Mutational analysis of a minibinder against an Alicyclobacillus DUF2958 domain-containing protein

The starting design was a 74-residue helical minibinder, modelled with its second and third helices lying against strands and loops of a DUF2958 domain-containing protein from Alicyclobacillus.

Starting design: MDEADRRIDEAADNLEAAEEAYDNGEIDKKELREALIENYLAYREASRRATSPSASLRRRRFLLIFRRVLRRVR

Target: MELWTQEIAAQTPALYATEDVNLANKQITAKFFALGSGLTWYVAEAETQADGDVLFFGYVDHGGDAFLSEWGYFTLNELTALQWWGIPRVERDLHFHAKPFYQIAHR

The predicted pose of the binder on its target:
């Protein structure tokens, strides 16, 4: 499964492009999850790096652990490297549509 | 001490040093943003590997520093 498509990239602001928008109102353009882990990634900003990796700013949900769940950074290579016996663990939620974070925020 | 645990502490120490350097005028806001990203990514890699009971305290320390610095640059 392709986690990061040109279509989603085109709708996702660059890093710091939404710095004047508070966290609850940031538009989330992609959702990734690792089945069985409780980990979910919500993307608000993205920037392709010189080495071809993609740096994301967004929210990482650690299975409802409020302290470990936070806004931060993660990378496309980090997500694709999460494997279980050579099987990629991270999937993109194909039913997700762009929406502000306050409509997602659960824990 | 586990190597992953040591790397969590190292990321926290580096981020605190960058914040102090920023407060002292030794680096600018752009440089602090870069240090924040670099050390957060190092933290995430180390945290994923850390399995010891003491890792939870180290994660807590890092995340408190991270959140403080994040607020200053966003």
């Amino acid at each position: 499964m392709e986690l990061w498509t040109q279509e989603i990239a085109a709708q996702t602001p660059a890093l710091y492009a939404t710095e004047d928008v508070n966290l609850a109102n940031k538009q989330i353009t992609a959702k990734f999850f690792a089945l069985g882990s409780g980990l979910t990634w919500y993307v608000a900003e993205a920037e392709t790096q010189a080495d071809g990796d993609v740096l994301f700013f967004g929210y990482v949900d650690h299975g409802g652990d409020a302290f470990l769940s936070e806004w931060g950074y993660f990378t496309l290579n980090e997500l694709t490297a999460l494997q279980w016996w050579g099987i990629p663990r991270v999937e993109r939620d194909l039913h997700f549509h762009a929406k502000p974070f306050y409509q997602i925020a659960h824990r | 001490m586990d190597e992953a645990d040591r790397r969590i502490d190292e990321a926290a120490d580096n981020l605190e040093a960058a914040e102090e350097a920023y407060d002292n005028g030794e680096i600018d806001k752009k440089e602090l943003r870069e240090a924040l990203i670099e050390n957060y990514l190092a933290y995430r890699e180390a945290s994923r590997r850390a399995t010891s009971p003491s890792a939870s305290l180290r994660r807590r320390r890092f995340l408190l520093i991270f959140r403080r610095v994040l607020r200053r640059v966003r």

On binder helix 2, Ile37, Tyr40 and Leu41 surrounded target Tyr73, while binder Arg33 and Arg44 paired with target Glu19 and Glu78. Helix 3 covered the target loop bearing Phe67 and Leu68, and the binder's terminal Arg74 reached target Glu45. All structures and effects were computed, and none was confirmed by experiment. Each mutant was made from the template, the best binder design up to that point.

Mutant 1. The interaction made by the Leu63Glu/Val73Phe mutant was predicted to lose much of the template's strength. Binder Leu63 had rested on target Phe67 and Leu68, and binder Val73 had grazed target Tyr16. The mutant could not be placed reliably, so either a charge beside the hydrophobic loop or the added bulk may have been responsible.

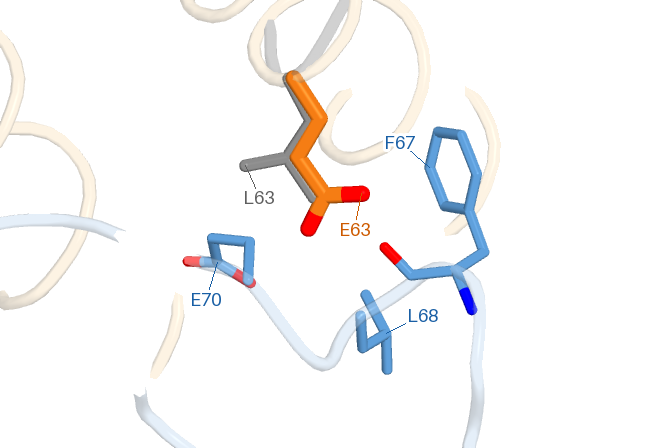
Leu63Glu overlaid on the template's pose, with the old side chain in gray, the new one in orange and target Phe67, Leu68 and Glu70 in blue. Here and below, any dashes link polar atoms that lie close in one sampled model; only those that persist from model to model count as bonds in the text.

Mutant 2. Arg74Val, at the binder's C terminus, disfavored predicted binding. Arginine had lain against target Tyr16 and Phe57, with a salt bridge to Glu45 and a hydrogen bond to Tyr73. Valine kept only the Phe57 contact, suggesting that arginine's reach and polar bonds outweighed any repulsion from nearby target Lys26.

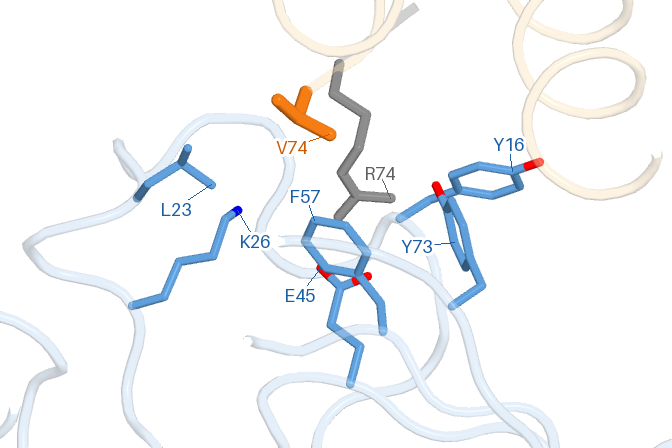
Arg74Val with target Tyr16, Lys26, Glu45, Phe57 and Tyr73.

Mutant 3. Arg33Lys and Phe66His were examined together, and the prediction was enhanced binding. Lysine preserved the packing on target Tyr16 and the salt bridge to Glu19. Histidine exchanged phenylalanine's contacts with target Gly72 and Tyr73 for a hydrogen bond to the Trp71 backbone, and binder Leu36 settled onto target Tyr73. Pairing with a strand's backbone may have helped, although neither mutation was isolated. This mutant became the template.

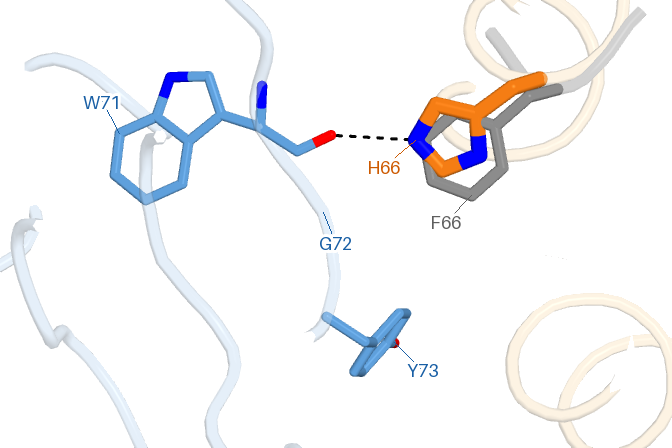
Phe66His with target Trp71, Gly72 and Tyr73.

Mutant 4. With Tyr40Trp and Leu41Tyr in the binder, the complex was expected to be far less stable. Binder Tyr40 had hydrogen-bonded to target Glu70 and covered Gly72 and Tyr73, while binder Leu41 had met target Leu55 and Tyr73 through Thr75. No dependable binding mode emerged, perhaps because the larger rings did not fit against these strands.

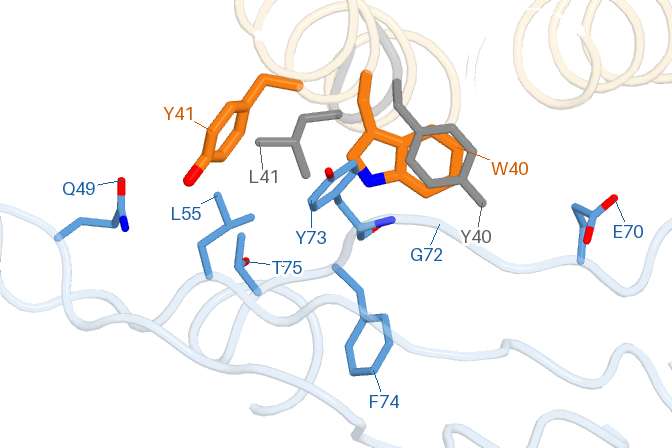
Tyr40Trp and Leu41Tyr with target Leu55, Glu70 and Gly72 through Thr75.

Mutant 5. The modelled interaction of the Met1Gln/Lys33Arg mutant lost strength against the template. Binder position 1 made no persistent target contact in either form, and arginine, like lysine, engaged target Tyr16 and Glu19. The contacts did not explain the loss.

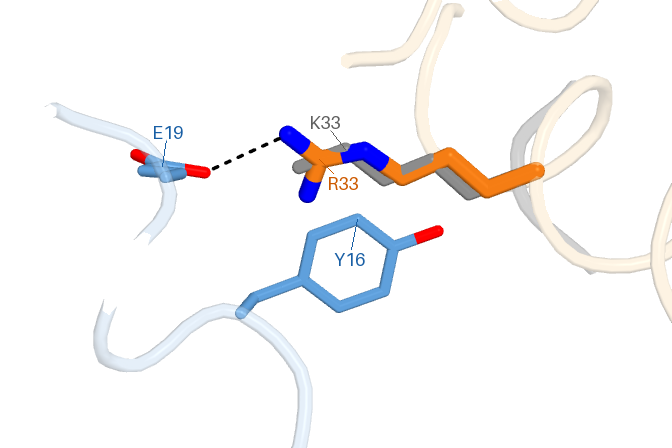
Lys33Arg with target Tyr16 and Glu19.

Mutant 6. Leu64Ser, in binder helix 3, had a roughly neutral influence on predicted binding. Serine gave up leucine's contact with target Phe67, which therefore appeared dispensable, and binder Arg44 picked up target Val60. The template was retained.

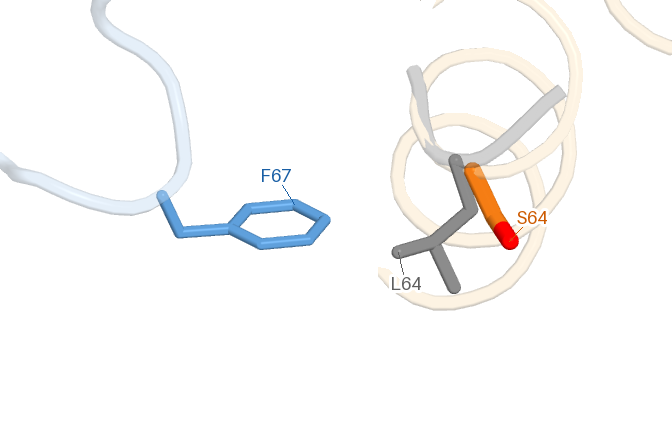
Leu64Ser with target Phe67.

Mutant 7. For Leu41Tyr with Arg74Pro, the prediction was greatly reduced binding. The mutant found no well-defined position on the target. Proline could not supply arginine's bonds to target Glu45 and Tyr73, and tyrosine may have crowded the strand surface that leucine had covered, but these effects could not be separated.

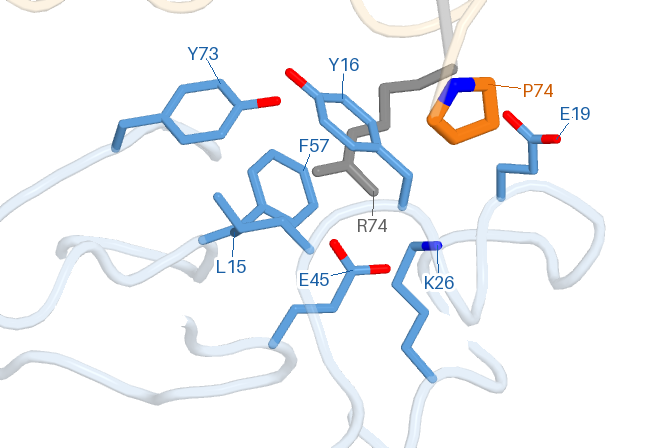
Arg74Pro with target Tyr16, Glu45, Phe57 and Tyr73.

Mutant 8. Once the binder acquired Arg7Glu and Lys33Gln, the complex was predicted to be less stable. Binder position 7, on helix 1, had no lasting target contact before or after. Glutamine still lay on target Tyr16 but lacked lysine's salt bridge to Glu19, a plausible contributor to the loss.

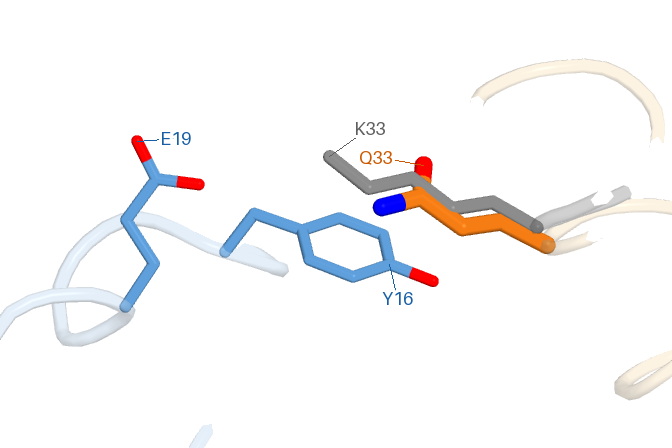
Lys33Gln with target Tyr16 and Glu19.

Mutant 9. The computed interaction of the Glu34Arg/Ser56Asn mutant gained strength over the template. Neither original residue had steadily touched the target, and of the replacements only asparagine brushed it, at Leu68. Target Glu70 gained packing from binder Arg67 and lost its contacts with binder Tyr40 and Leu63. These indirect shifts offered no clear explanation. Both mutations were carried forward.

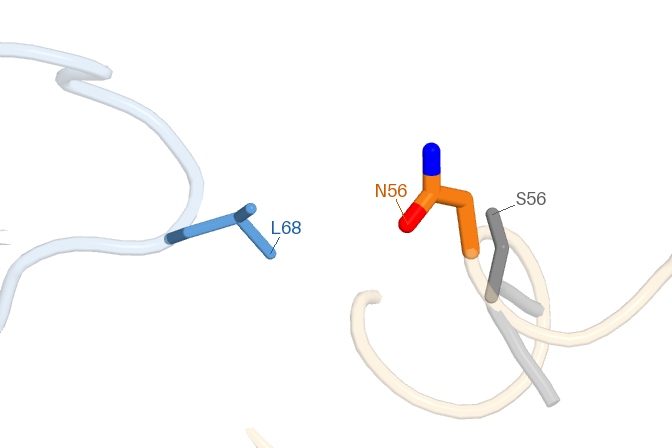
Ser56Asn with target Leu68.

Mutant 10. Arg48Gln and Leu63Ala, within the binding region, left predicted binding about the same. Glutamine skimmed target Glu78 and Leu82, where arginine had skimmed Leu82, and alanine loosened leucine's hold on target Phe67 and Leu68. A large side chain thus seemed unnecessary at binder position 63. Neither mutation was kept.

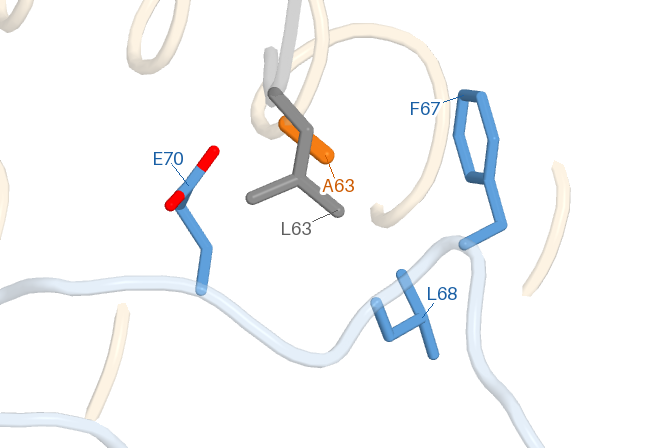
Leu63Ala with target Phe67, Leu68 and Glu70.

Mutant 11. Tyr40Asp was examined alone and was predicted to enhance binding. The tyrosine ring had lain over target Gly72 and Tyr73, whereas aspartate hydrogen-bonded to the Tyr73 backbone. Binder Arg44 left its salt bridge with target Glu78 to bond to the same backbone, and binder Arg48 and Leu70 gained packing on target Leu82 and Trp71, respectively. This strand apparently suited a short polar partner better than an aromatic cover. The mutant became the template.

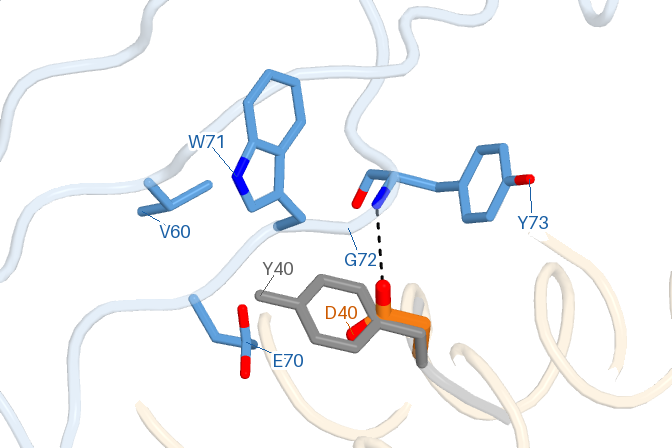
Tyr40Asp with target Val60 and Glu70 through Tyr73.

Mutant 12. With Lys33Ala and Leu63Lys, the complex was expected to be much less stable. Alanine retained little of the packing on target Tyr16, and the new lysine traded target Leu68 for a salt bridge with Glu70. Binder Asp40 lost its backbone hydrogen bond, and binder Leu41 parted from target Tyr73 and Phe74. The added charge pair seemingly could not offset a looser fit along helix 2.

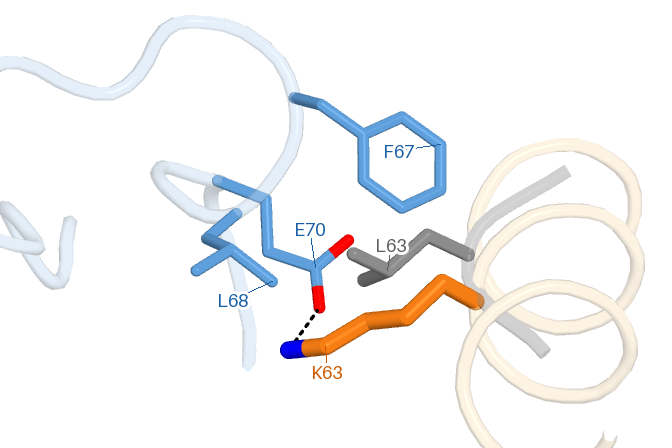
Leu63Lys with target Phe67, Leu68 and Glu70.

Mutant 13. The interaction made by the Arg60Leu/Leu64Arg/Arg71Lys mutant gained predicted strength. At binder position 60, arginine had contacted target Phe67, and leucine also reached Leu68. Binder positions 64 and 71 had no regular target contact in either design, while binder Arg48 added target Leu39. A nonpolar match to the loop was a plausible cause, though untested alone. All three mutations entered the template.

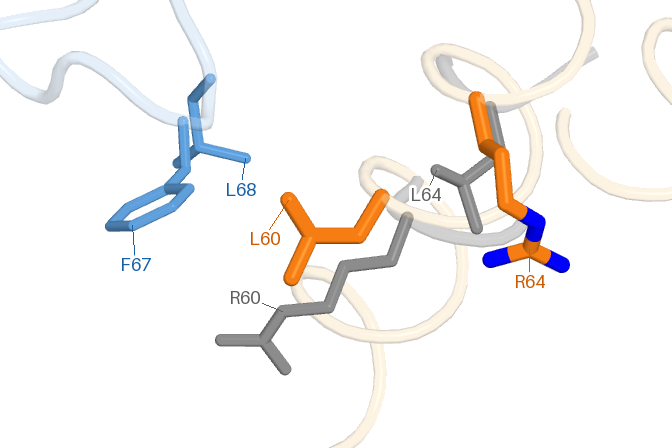
Arg60Leu and Leu64Arg with target Phe67 and Leu68.

Mutant 14. Leu36Glu and Leu41Ile, on the binding face of helix 2, strongly disfavored modelled binding. Both leucines had pressed against target Tyr73, the latter also against Phe74 and Thr75. The mutant's placement was uncertain. A charge beside the aromatic ring or the beta branch of isoleucine could have spoiled this packing.

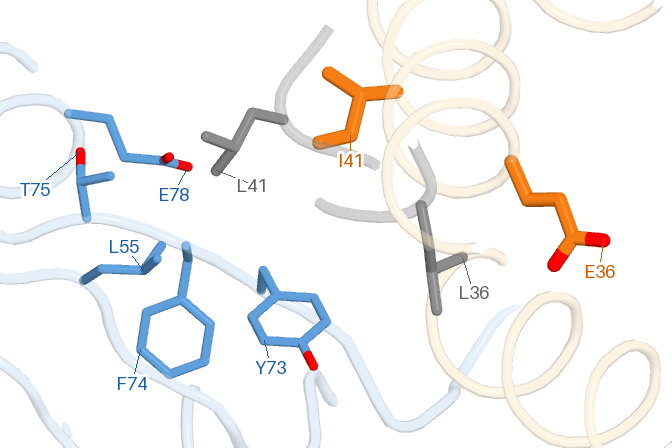
Leu36Glu and Leu41Ile overlaid on the template's pose, with target Leu55, Tyr73, Phe74 and Thr75.

Mutant 15. Arg44Ile, Arg48His and Leu60Phe were examined together, and predicted binding fell sharply. Isoleucine lost arginine's hydrogen bond to the target Tyr73 backbone. Histidine kept target Leu82 but lost Leu39 and the Glu78 salt bridge. Phenylalanine still covered target Phe67 and Leu68, so the contacts tentatively implicated removal of the arginines.

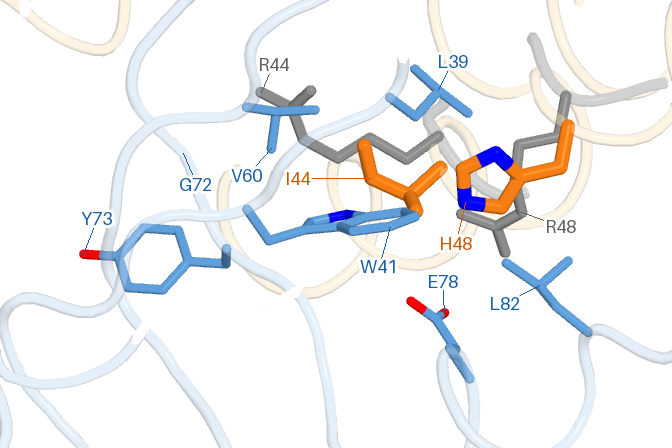
Arg44Ile and Arg48His with target Leu39, Val60, Tyr73, Glu78 and Leu82.

Mutant 16. When the binder acquired Arg67Gly, the computed complex was far less stable. Arginine had hydrogen-bonded to the backbone of target Phe67 and Ser69 and formed a salt bridge with Glu70. Glycine replaced none of this, and binder His66 also lost its bond to target Trp71. The arginine probably anchored helix 3, which glycine may also have made more flexible.

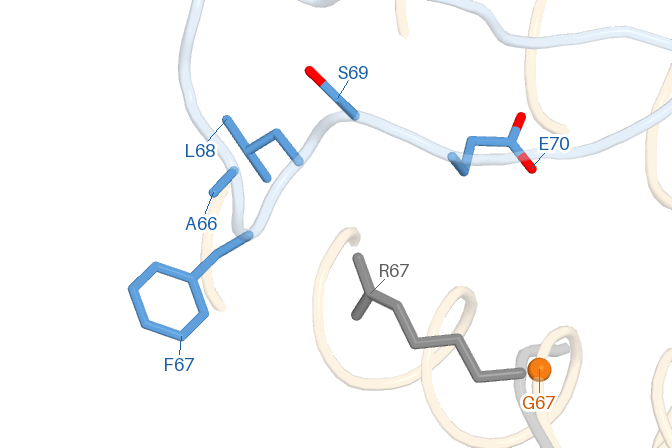
Arg67Gly with target Ala66 through Glu70.

Mutant 17. The predicted interaction of the Val73Trp mutant lost a great deal of strength. Valine had lightly touched target Tyr16, and tryptophan only grazed Glu19. Binder Lys33 regained its salt bridge to target Glu19, but binder His66 lost its hydrogen bond to target Trp71. The bulky ring may have shifted helix 3, a reading also compatible with mutant 1.

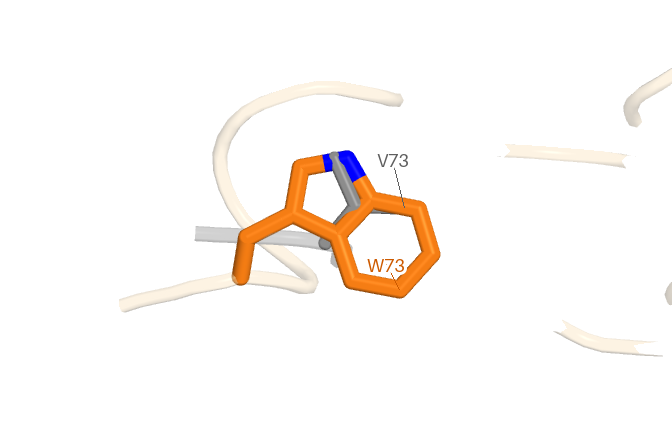
Val73Trp, with no target residue near enough to be drawn.

Mutant 18. Leu41Val, Arg44Leu and Arg74Tyr, all within the binding region, heavily disfavored predicted binding. Each original residue had contacted target Tyr73, the leucine through packing and the arginines through hydrogen bonds, and binder Arg74 had also paired with target Glu45. No reliable complex was obtained, leaving the share of each mutation unknown.

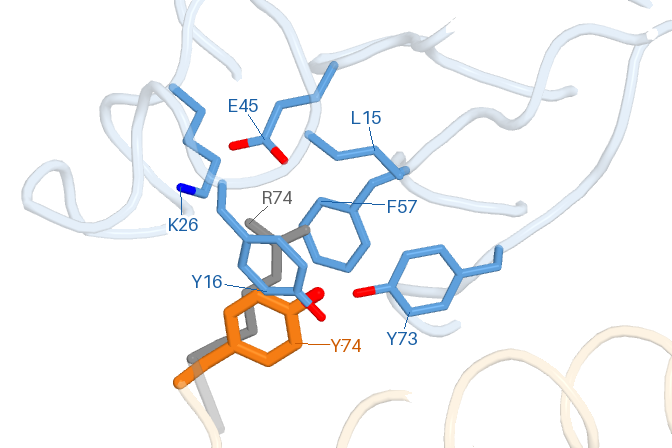
Arg74Tyr overlaid on the template's pose, with target Tyr16, Glu45, Phe57 and Tyr73.

The best design was mutant 13, which had a confidently modelled interface and was predicted to bind far better than the starting design. It carried Arg33Lys, Glu34Arg, Tyr40Asp, Ser56Asn, Arg60Leu, Leu64Arg, Phe66His and Arg71Lys.

Final design: MDEADRRIDEAADNLEAAEEAYDNGEIDKKELKRALIENDLAYREASRRATSPSANLRRLRFLRIHRRVLKRVR

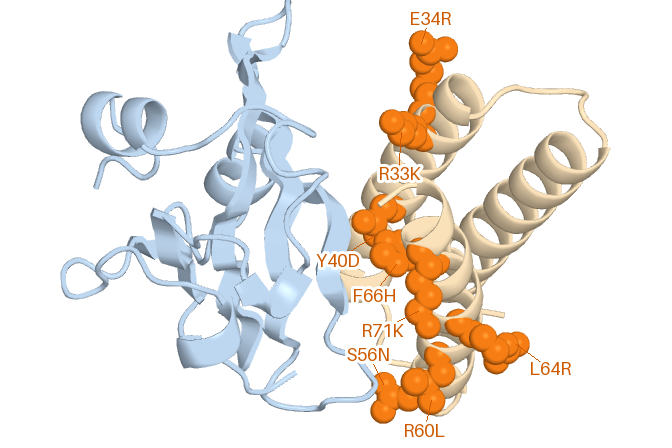
The final complex, with the target in pale blue, the binder in pale orange and side chains that differ from the start as orange spheres.

Overall, the predictions favored a binder that offered hydrogen bonds to the target's backbone from Phe67 to Tyr73. Single mutations supported a short aspartate at binder position 40 and an arginine at 67, while the evidence for binder Arg44 and His66 came from combined mutants. A single mutation also supported the binder's terminal Arg74, long enough to lie on aromatic rings while pairing with target Glu45.

Around these polar anchors, the favored designs placed aliphatic side chains, with binder Leu36, Ile37 and Leu41 on target Tyr73, and binder Leu60 on target Phe67 and Leu68. Long basic residues, binder Lys33 and Arg48, flanked the helix 2 contacts. Binder position 64 tolerated serine, and position 63 tolerated alanine in a double mutant. The predictions argued against removing binder Arg67 or Arg74 and against a bulky aromatic at binder position 73. Less certainly, because other mutations were always present, they argued against replacing binder Leu41 or Arg44, neutralizing binder position 33, or putting a charge at binder position 36 or 63.